Minibinder variants against an archaeal MBL fold metallo-hydrolase

Target sequence (possibly one domain of the protein): MLLEKVVAPPLDNNAYLVIDEKNMQAAVVDPALAGEDLLGLAEKHGAKIAVVLNTHGHPDPTADDESIRKATGAKIAIFELDAPRLEKNARETRWFLPAPPPSVKPDLLLKEGSEIRVGDLTFRTLHTPGHTEGSACFYVASEEALFTGDTLYAGSHGRTDTFGGSPAKMVFSLRRLKELPPTTHVYPGHGTETMLGDESWLTDVMYPIL

Starting design: MRSFLEYLNKPDFLKELLEKFQEIRKSSQSSSPEFQEALEILRKAVNEGREVTEEEFKMILRILFV

Backbone model:
Amino acid sequence: MLLEKVVAPPLDNNAYLVIDEKNMQAAVVDPALAGEDLLGLAEKHGAKIAVVLNTHGHPDPTADDESIRKATGAKIAIFELDAPRLEKNARETRWFLPAPPPSVKPDLLLKEGSEIRVGDLTFRTLHTPGHTEGSACFYVASEEALFTGDTLYAGSHGRTDTFGGSPAKMVFSLRRLKELPPTTHVYPGHGTETMLGDESWLTDVMYPIL
Amino acid sequence: MRSFLEYLNKPDFLKELLEKFQEIRKSSQSSSPEFQEALEILRKAVNEGREVTEEEFKMILRILFV
């Protein structure tokens, strides 16, 4: 697995390009406003972007979903409970872009345990509600890699006090992630990378989440 | 970044942000100090014409989406 990260303004989103080097196929995880950079990196490596994996339906991580689909034919995937957010984001993305993009209809509605194959890589969908109702993590067991969006950060978690947020569900989701191997590499939507085993605070997470 | 900052400071846009924060406050019984600061910045911008800085917009947008 070859992993490229672009930090996208204005919110410093971590956008990921995940390449299967054997088959030169790639996934994008949470493109944010990094669409042009991600397309350039895919071209540089000779990789074809086959899918865009959205960890959640907020306007910031999803901003360039449609521009990537138009450029590559990639499928847009999101957890089913956050899919309605993509159709409505056209209004809210104007807080990041002067001209609002069109409404986005996803190609793939994901559920708990949905698997997305990209060459020899398999992304397993973990439903992790708390930040949004349809927040998900993508787990690549063969690479010991977890893409956590705004569920788990190094030393912290995403906010739970906006629409669709739930402190109680975040606690449950974080405790569930702790059950994965401690050698799992965490690739969050914001901030630095970490490992599950380094996030010792996860054992003490309580209602409300601190 | 100046033309984008001027766009963000348009009165209708600021009113929409303020309304969004007021709706979130109604659905939550407790708000963080940074949430209250964002509300105050937006209220001053809408009611008093105070210009919102780039750093204040980043903080406000992070509260909504991060």
């Amino acid at each position: 697995m070859l992993l490229e990260k672009v930090v996208a303004p204005p919110l410093d989103n971590n956008a990921y390009l995940v390449i299967d080097e054997k088959n030169m196929q790639a996934a994008v995880v949470d493109p944010a406003l990094a669409g042009e950079d991600l397309l350039g990196l895919a071209e540089k490596h000779g990789a074809k972007i086959a899918v865009v994996l959205n960890t959640h339906g907020h306007p910031d991580p999803t901003a360039d979903d449609e521009s990537i689909r138009k450029a590559t034919g990639a499928k847009i995937a999101i957890f089913e409970l956050d899919a309605p957010r993509l159709e409505k984001n056209a209004r809210e993305t104007r807080w990041f872009l002067p001209a609002p993009p069109p409404s986005v209809k996803p190609d793939l509605l994901l559920k708990e345990g949905s698997e997305i194959r990209v060459g020899d890589l398999t992304f397993r969908t973990l439903h992790t509600p708390g930040h949004t109702e349809g927040s998900a993590c993508f787990y690549v067991a063969s690479e010991e890699a977890l893409f956590t969006g705004d569920t788990l950060y190094a030393g912290s978690h995403g906010r739970t006090d906006t629409f669709g947020g739930s402190p109680a569900k975040m606690v449950f989701s974080l405790r569930r992630l702790k059950e994965l191997p401690p050698t799992t590499h965490v690739y969050p939507g914001h901030g630095t990378e970490t490992m599950l085993g380094d996030e010792s605070w996860l054992t003490d997470v309580m209602y409300p989440i601190l | 970044m100046r033309s984008f900052l001027e766009y963000l400071n348009k009165p209708d846009f600021l009113k929409e942000l303020l309304e969004k924060f007021q709706e979130i406050r109604k659905s939550s019984q407790s708000s963080s100090p940074e949430f209250q600061e964002a509300l105050e910045i937006l209220r001053k911008a809408v009611n008093e014409g105070r210009e919102v800085t780039e750093e204040e917009f980043k903080m406000i947008l992070r509260i909504l989406f991060v």

All structures were modelled, and whether a mutation strengthened, weakened or preserved binding was decided by computation rather than measurement.

As far as binding the target goes, L61Q/F65Y was predicted to be strongly detrimental. Both positions lay in the binder's fourth helix. L61 had rested against the target's L11 and W95, while F65 sat among the target's H58, P59, W95 and F96 and hydrogen-bonded to the backbone of H58 and H131. The variant had no reliable modelled pose. A polar glutamine may have suited the greasy surroundings of position 61 poorly, but the pair did not separate that from the added hydroxyl at 65. The starting design remained the incumbent, the best design so far.

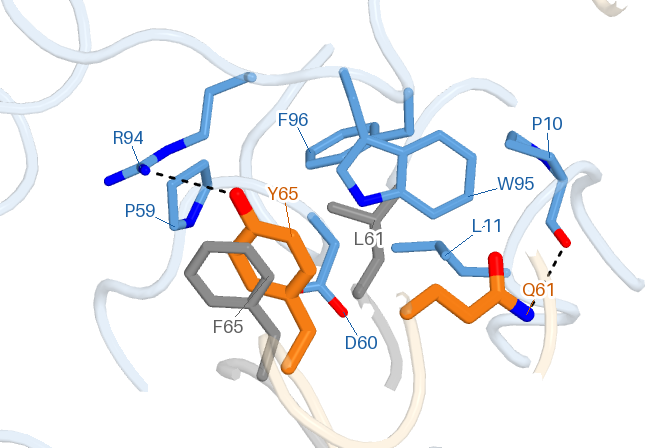
F65Y and L61Q near the target's L11, P59, W95 and F96, with old side chains in gray, new ones in orange and target residues in blue. Dashes in these pictures mark polar contacts in a single prediction; some don't hold up in repeat predictions, and the text doesn't count them.

Predicted binding with E23D/L64A worsened sharply. The binder's E23, in helix 2, had lain against the target's F163, and L64, in helix 4, against the target's W95. Both mutations shortened a side chain that reached an aromatic ring, so lost packing was a plausible cause, though the complex was too uncertain to show it. Neither was kept.

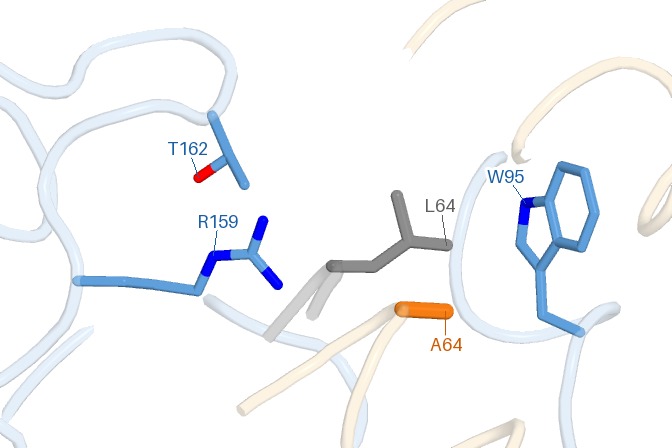
L64A with the target's W95, R159 and T162.

The predicted effect of F35Y/V66A on binding, judged against the incumbent, was a large reduction. F35, in helix 3, had no lasting contact with the target. The binder's last residue, V66, had touched the target's H190 and hydrogen-bonded to the backbone of Y153 and R159. No dependable pose emerged. Alanine may have filled that site too poorly, or the hydroxyl at 35 may have disturbed the binder's own fold.

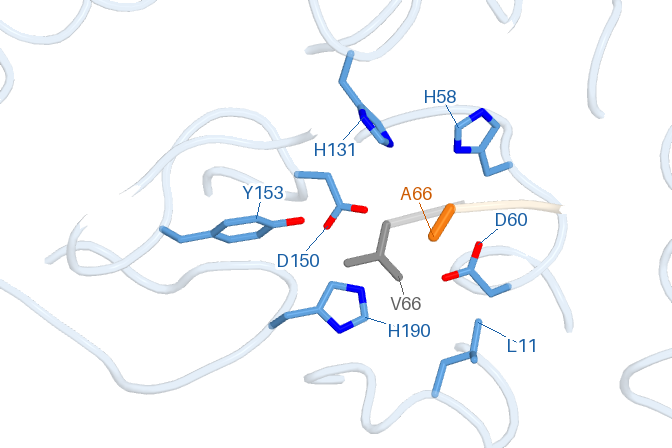
V66A among the target's H58, H131, D150, Y153 and H190.

For target binding, E16K/I24V was computed to be very harmful. In helix 2, E16 had formed salt bridges with the target's R91 and R94 and touched W95, while I24 leaned on the target's F163. The variant could not be placed with confidence. Lysine would have brought a positive charge toward the arginines, and valine offered the ring less surface, so either could have contributed.

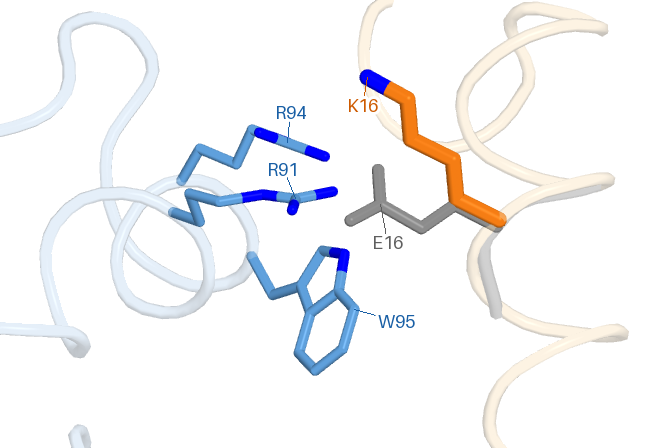
E16K, laid onto the earlier design's pose, beside the target's R91, R94 and W95.

Modelled binding with Y7L/I63Q fell steeply. Y7, in helix 1, had covered the target's P98. I63, in helix 4, had lain along the target's R159 and hydrogen-bonded to its backbone. With no trustworthy pose to inspect, the loss could not be assigned to either site, although glutamine was probably a poorer partner than isoleucine for the nonpolar stem of the arginine. The starting design stayed in place.

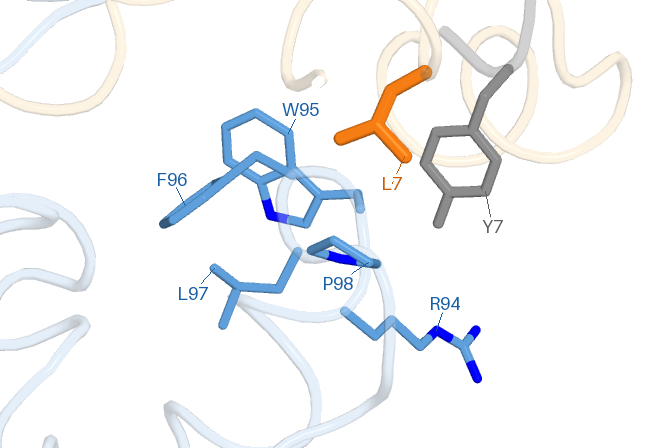
Y7L beside the target's R94, W95, F96, L97 and P98.

Against the incumbent, the predicted effect of Y7N/L8F was an improvement. In helix 1, the contact of Y7 with the target's P98 gave way to N7 brushing R94, W95, L97 and P98. L8 had touched the target's W95, whereas F8 had no consistent partner in this model. Elsewhere the binder's F4 left the target's P98 and gained P9 and P10, and the binder's L61 reached the target's F96. The mutated residues' own contacts explained little, so the benefit may have come from helix 1 settling differently. Both mutations were carried forward.

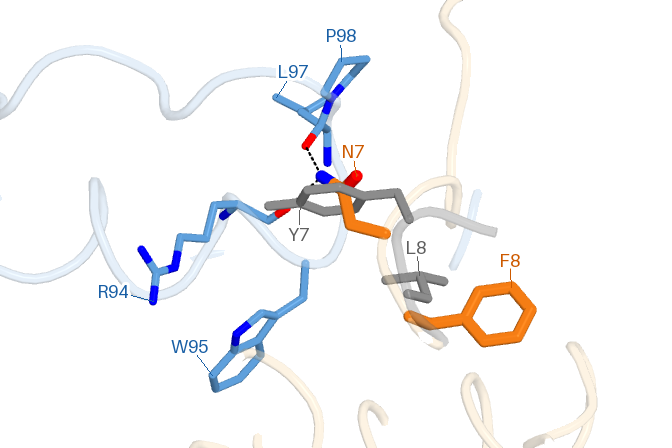
Y7N and L8F with the target's R94, W95, L97 and P98.

As far as binding goes, F13N/F65Y was predicted to be beneficial. F13, in helix 2, had lain against the target's R94 and W95, and N13 kept W95 while hydrogen-bonding to the R94 backbone. Y65 retained the phenylalanine's contacts, added the target's L11 and D60, and hydrogen-bonded to the E92 backbone. The binder's F8 now touched the target's W95, main chain bonding to main chain, and F57 reached the target's P10, although the binder's E23 lost F163.

Each new side chain thus seemed to supply a polar group where the target's backbone could use one. The result also suggested that L61Q had been the liability in the first variant, though the background had since changed. This variant became the incumbent.

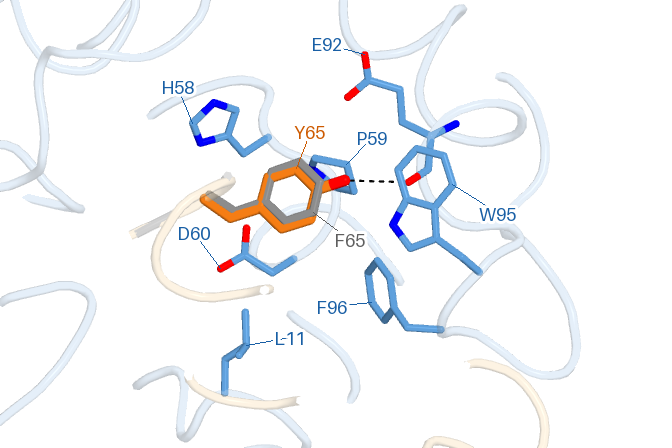
F65Y among the target's L11, H58, P59, D60, E92 and F96.

Predicted binding with L17V/S28L improved. Both sites were in helix 2. V17 touched the target's W95 as leucine had, while L28 reached the target's T162 and F163, which the small, polar serine had not steadily engaged. The binder's K20 and E23 also gained contact with F163, and E16 formed a hydrogen bond to W95. Fuller nonpolar cover of F163 was the most visible explanation, but the valine's share was unknown. Both were kept.

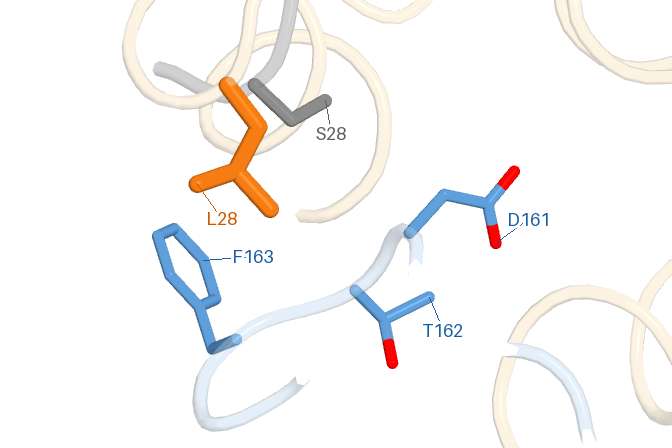
S28L beside the target's D161, T162 and F163.

The computed effect of V17F/Y65L, relative to the incumbent, was a large drop in binding. The binder's V17 had rested on the target's W95, and Y65 had occupied the site formed by the target's L11, H58, P59 and D60 while hydrogen-bonding to E92. No credible pose was found. Leucine lacked the ring and hydroxyl of tyrosine, and phenylalanine may have been too bulky beside W95.

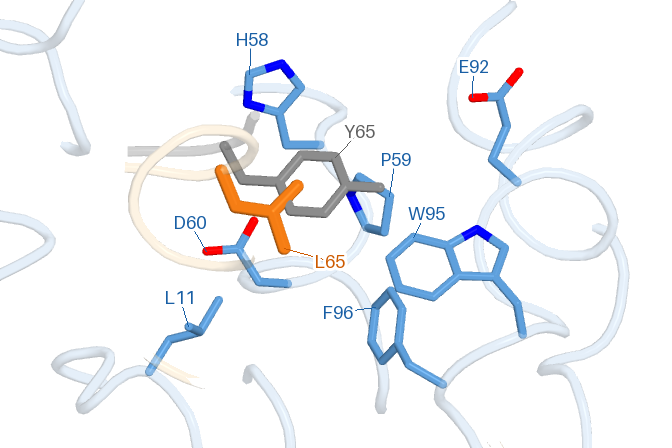
Y65L among the target's L11, H58, P59, D60 and E92.

In terms of predicted binding, F8Y/Y65I was severely detrimental. The binder's F8 had lain against the target's W95, and Y65 had reached from the target's H58 and P59 to E92. The placement of this variant was also unreliable. A second failure with an aliphatic residue at 65 suggested that the site preferred an aromatic ring, though the hydroxyl added at 8 could also have been costly.

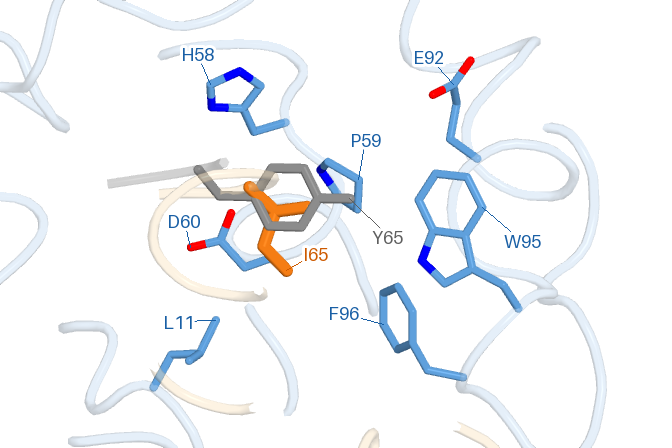
Y65I with the target's L11, H58, P59, D60 and E92.

Modelled binding with Q29G/E34D improved. Position 29, in the loop after helix 2, stayed clear of lasting target contact as either residue. D34, in helix 3, kept the glutamate's salt bridge to the target's R159, and the binder's I63 lost its hydrogen bond to the R159 backbone. These contacts did not account for the gain. Glycine may have eased the turn, or the shorter acid may have held the arginine more closely. The variant became the incumbent.

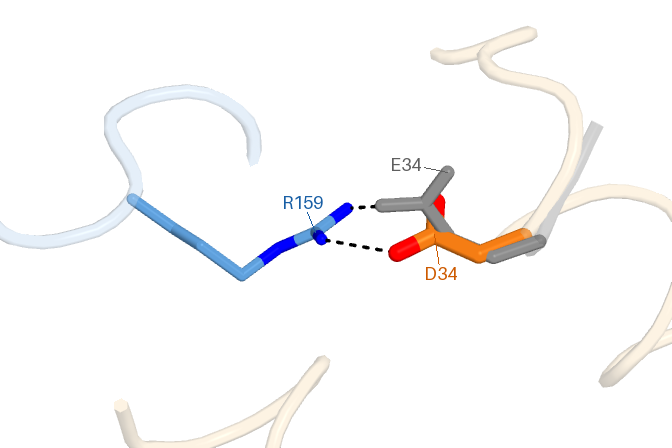
E34D beside the target's R159.

Judged against the incumbent, the predicted effect of N13F/E16Y was a large reduction. F13 lay against the target's R94 and W95 but gave up the asparagine's hydrogen bond to the R94 backbone. Y16 traded the glutamate's hydrogen bond to W95 for one to the target's E92, and touched R91 and W95. The binder's L61 and Y65 gained W95 and I63 regained its bond to R159, but K20 lost the target's W95 and F163, and N7 lost P98. The added rings may have displaced helix 2, while also removing an acid from beside the target's arginines.

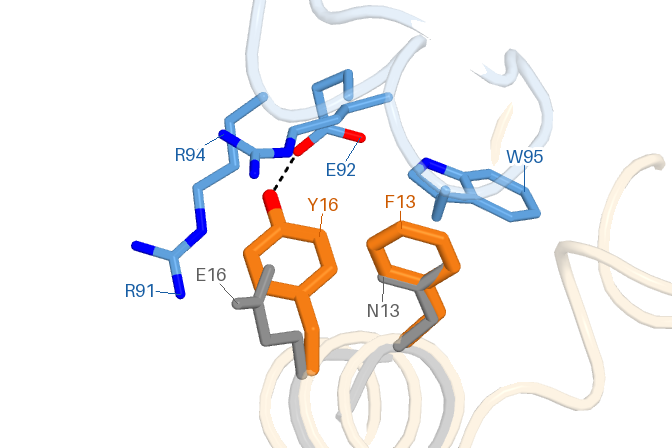
E16Y and N13F with the target's R91, E92, R94 and W95.

As far as binding goes, I24A/L61G was predicted to be detrimental. A24 still met the target's F163 but no longer T162. G61 only grazed the target's L11, where leucine had covered L11 and F96. Helix 1 rearranged its contacts, and the binder's F8 and E16 lost their hydrogen bonds to the target's W95. Stripping nonpolar bulk from both sites probably loosened the fit, and the variant was dropped.

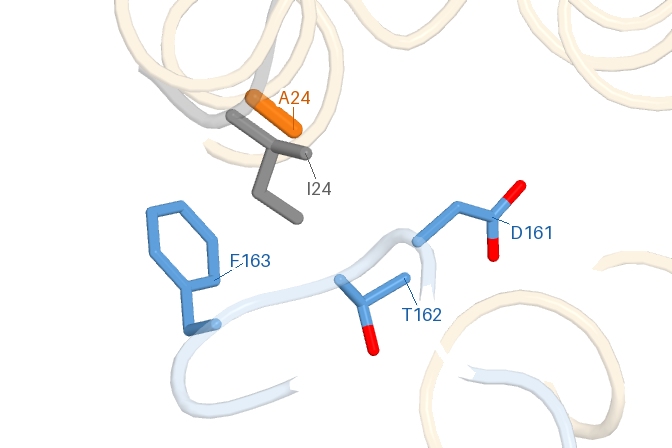
I24A beside the target's D161, T162 and F163.

Predicted binding with F8A/I24L worsened greatly. A8 still touched the target's W95 but lost the main-chain hydrogen bond to it. L24 barely reached the target's T162 and left F163, although it was the same size as isoleucine, which suggested that shape mattered there. Hydrogen bonds from the binder's N7, N13 and E16 to the target's L97, R94 and W95, respectively, also disappeared.

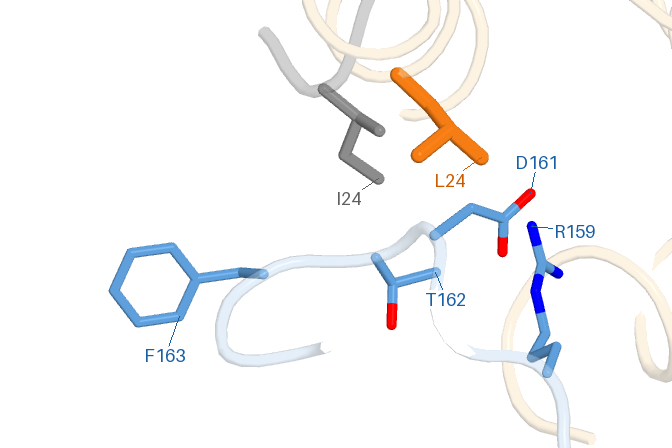
I24L near the target's R159, D161, T162 and F163.

The modelled effect of F8Q/E16Y on binding was a large reduction from the incumbent. The binder's F8 and E16 had each touched and hydrogen-bonded to the target's W95, and replacing them together left no convincing pose. Glutamine removed a nonpolar ring and tyrosine removed a negative charge. E16Y had now appeared in two badly scoring pairs, though never alone.

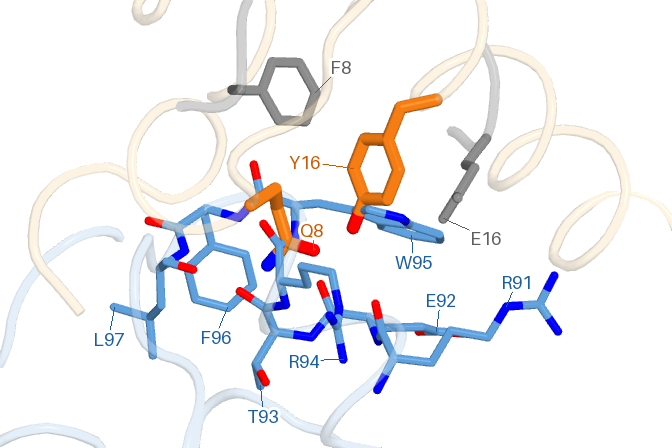
E16Y and F8Q, laid onto the earlier design's pose, along the target's R91 to L97.

For target binding, M1F/F8V was predicted to be strongly detrimental. At the binder's N terminus, F1 touched the target's P10 just as methionine had. V8 kept contact with the target's W95 but, like alanine, lost the main-chain hydrogen bond. The binder's E16 lost its bond to W95, N13 switched from the R94 backbone to that of W95, and F4 traded the target's P9 for P98. Phenylalanine at 8 may therefore have helped position its neighbours.

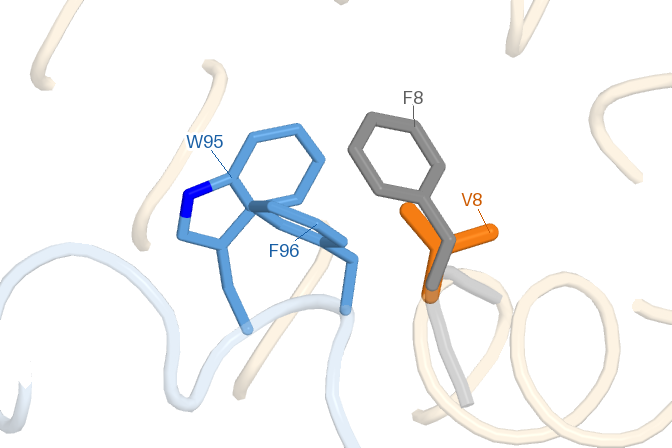
F8V beside the target's W95 and F96.

Predicted binding with N13Y/S27E held roughly level. Y13 lay against the target's R94 and W95 without the asparagine's backbone hydrogen bond. E27, in helix 2, touched the target's F163 as serine had, and the binder's L64 lost contact with W95. Position 13 could evidently accept a ring, which pointed toward E16Y as the larger problem in N13F/E16Y. The incumbent was retained.

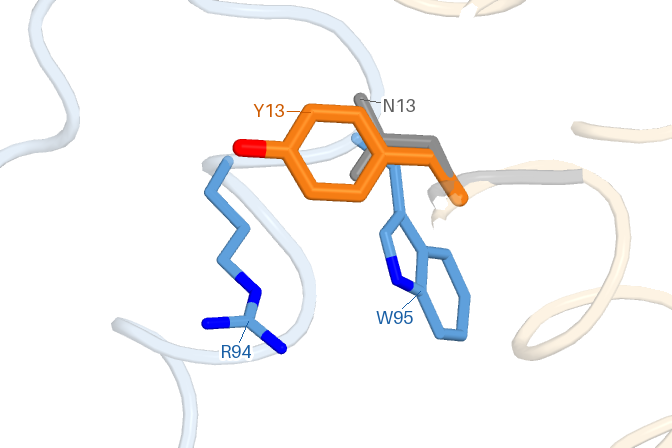
N13Y with the target's R94 and W95.

Compared with the incumbent, the predicted effect of E16D/V17I was about neutral. D16 exchanged the hydrogen bond to the target's W95 for a salt bridge with R94, while still touching W95. I17 met W95 as valine had, and the binder's F8 lost its packing against that residue. Preserving an acid at 16 and a branched aliphatic residue at 17 seemed sufficient, and the incumbent was unchanged.

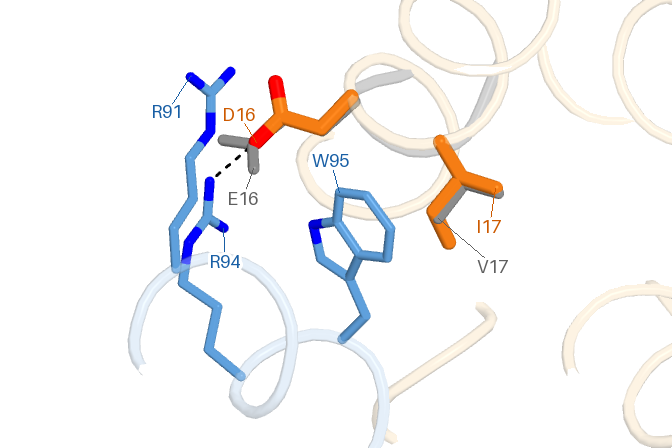
E16D and V17I with the target's R91, R94 and W95.

The best design overall carried Y7N/L8F/F13N/L17V/S28L/Q29G/E34D/F65Y. It had a confidently modelled interface and was predicted to bind far better than the starting design.

Final design: MRSFLENFNKPDNLKEVLEKFQEIRKSLGSSSPDFQEALEILRKAVNEGREVTEEEFKMILRILYV

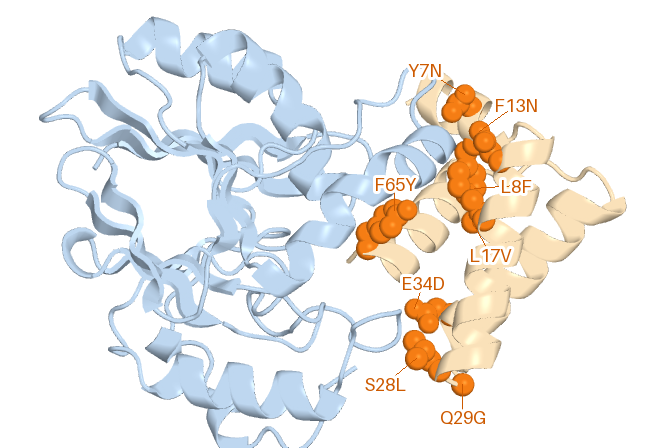
The whole final complex, with the target in pale blue, the binder in pale orange and side chains that differ from the start as orange spheres.

Because mutations came in pairs, the preferences at single positions remained inferences. The predictions favored a binder that surrounded the target's W95 and F96, using F4, F8, F57, L61 and L64 along with a modest aliphatic residue at 17. They favored polar partners along the same stretch of the target: N7 for the R94 and L97 backbone, an acid at 16 near R94 and W95, and K20 for E92. N13 bonded to the R94 backbone, although tyrosine was tolerated there.

At the target's T162 and F163, the models favored I24 and L28, and at R159 an acid at 34 with I63 alongside. At the binder's C terminus they favored an aromatic residue at 65, with tyrosine lying against the target's H58 and P59 and bonding to E92, followed by V66 against Y153 and H190. Changes to avoid, on these predictions, were lysine or tyrosine at 16, aliphatic residues at 65, replacement of F8 or I24, glutamine at 61 or 63, and truncation at 61, 64 or 66.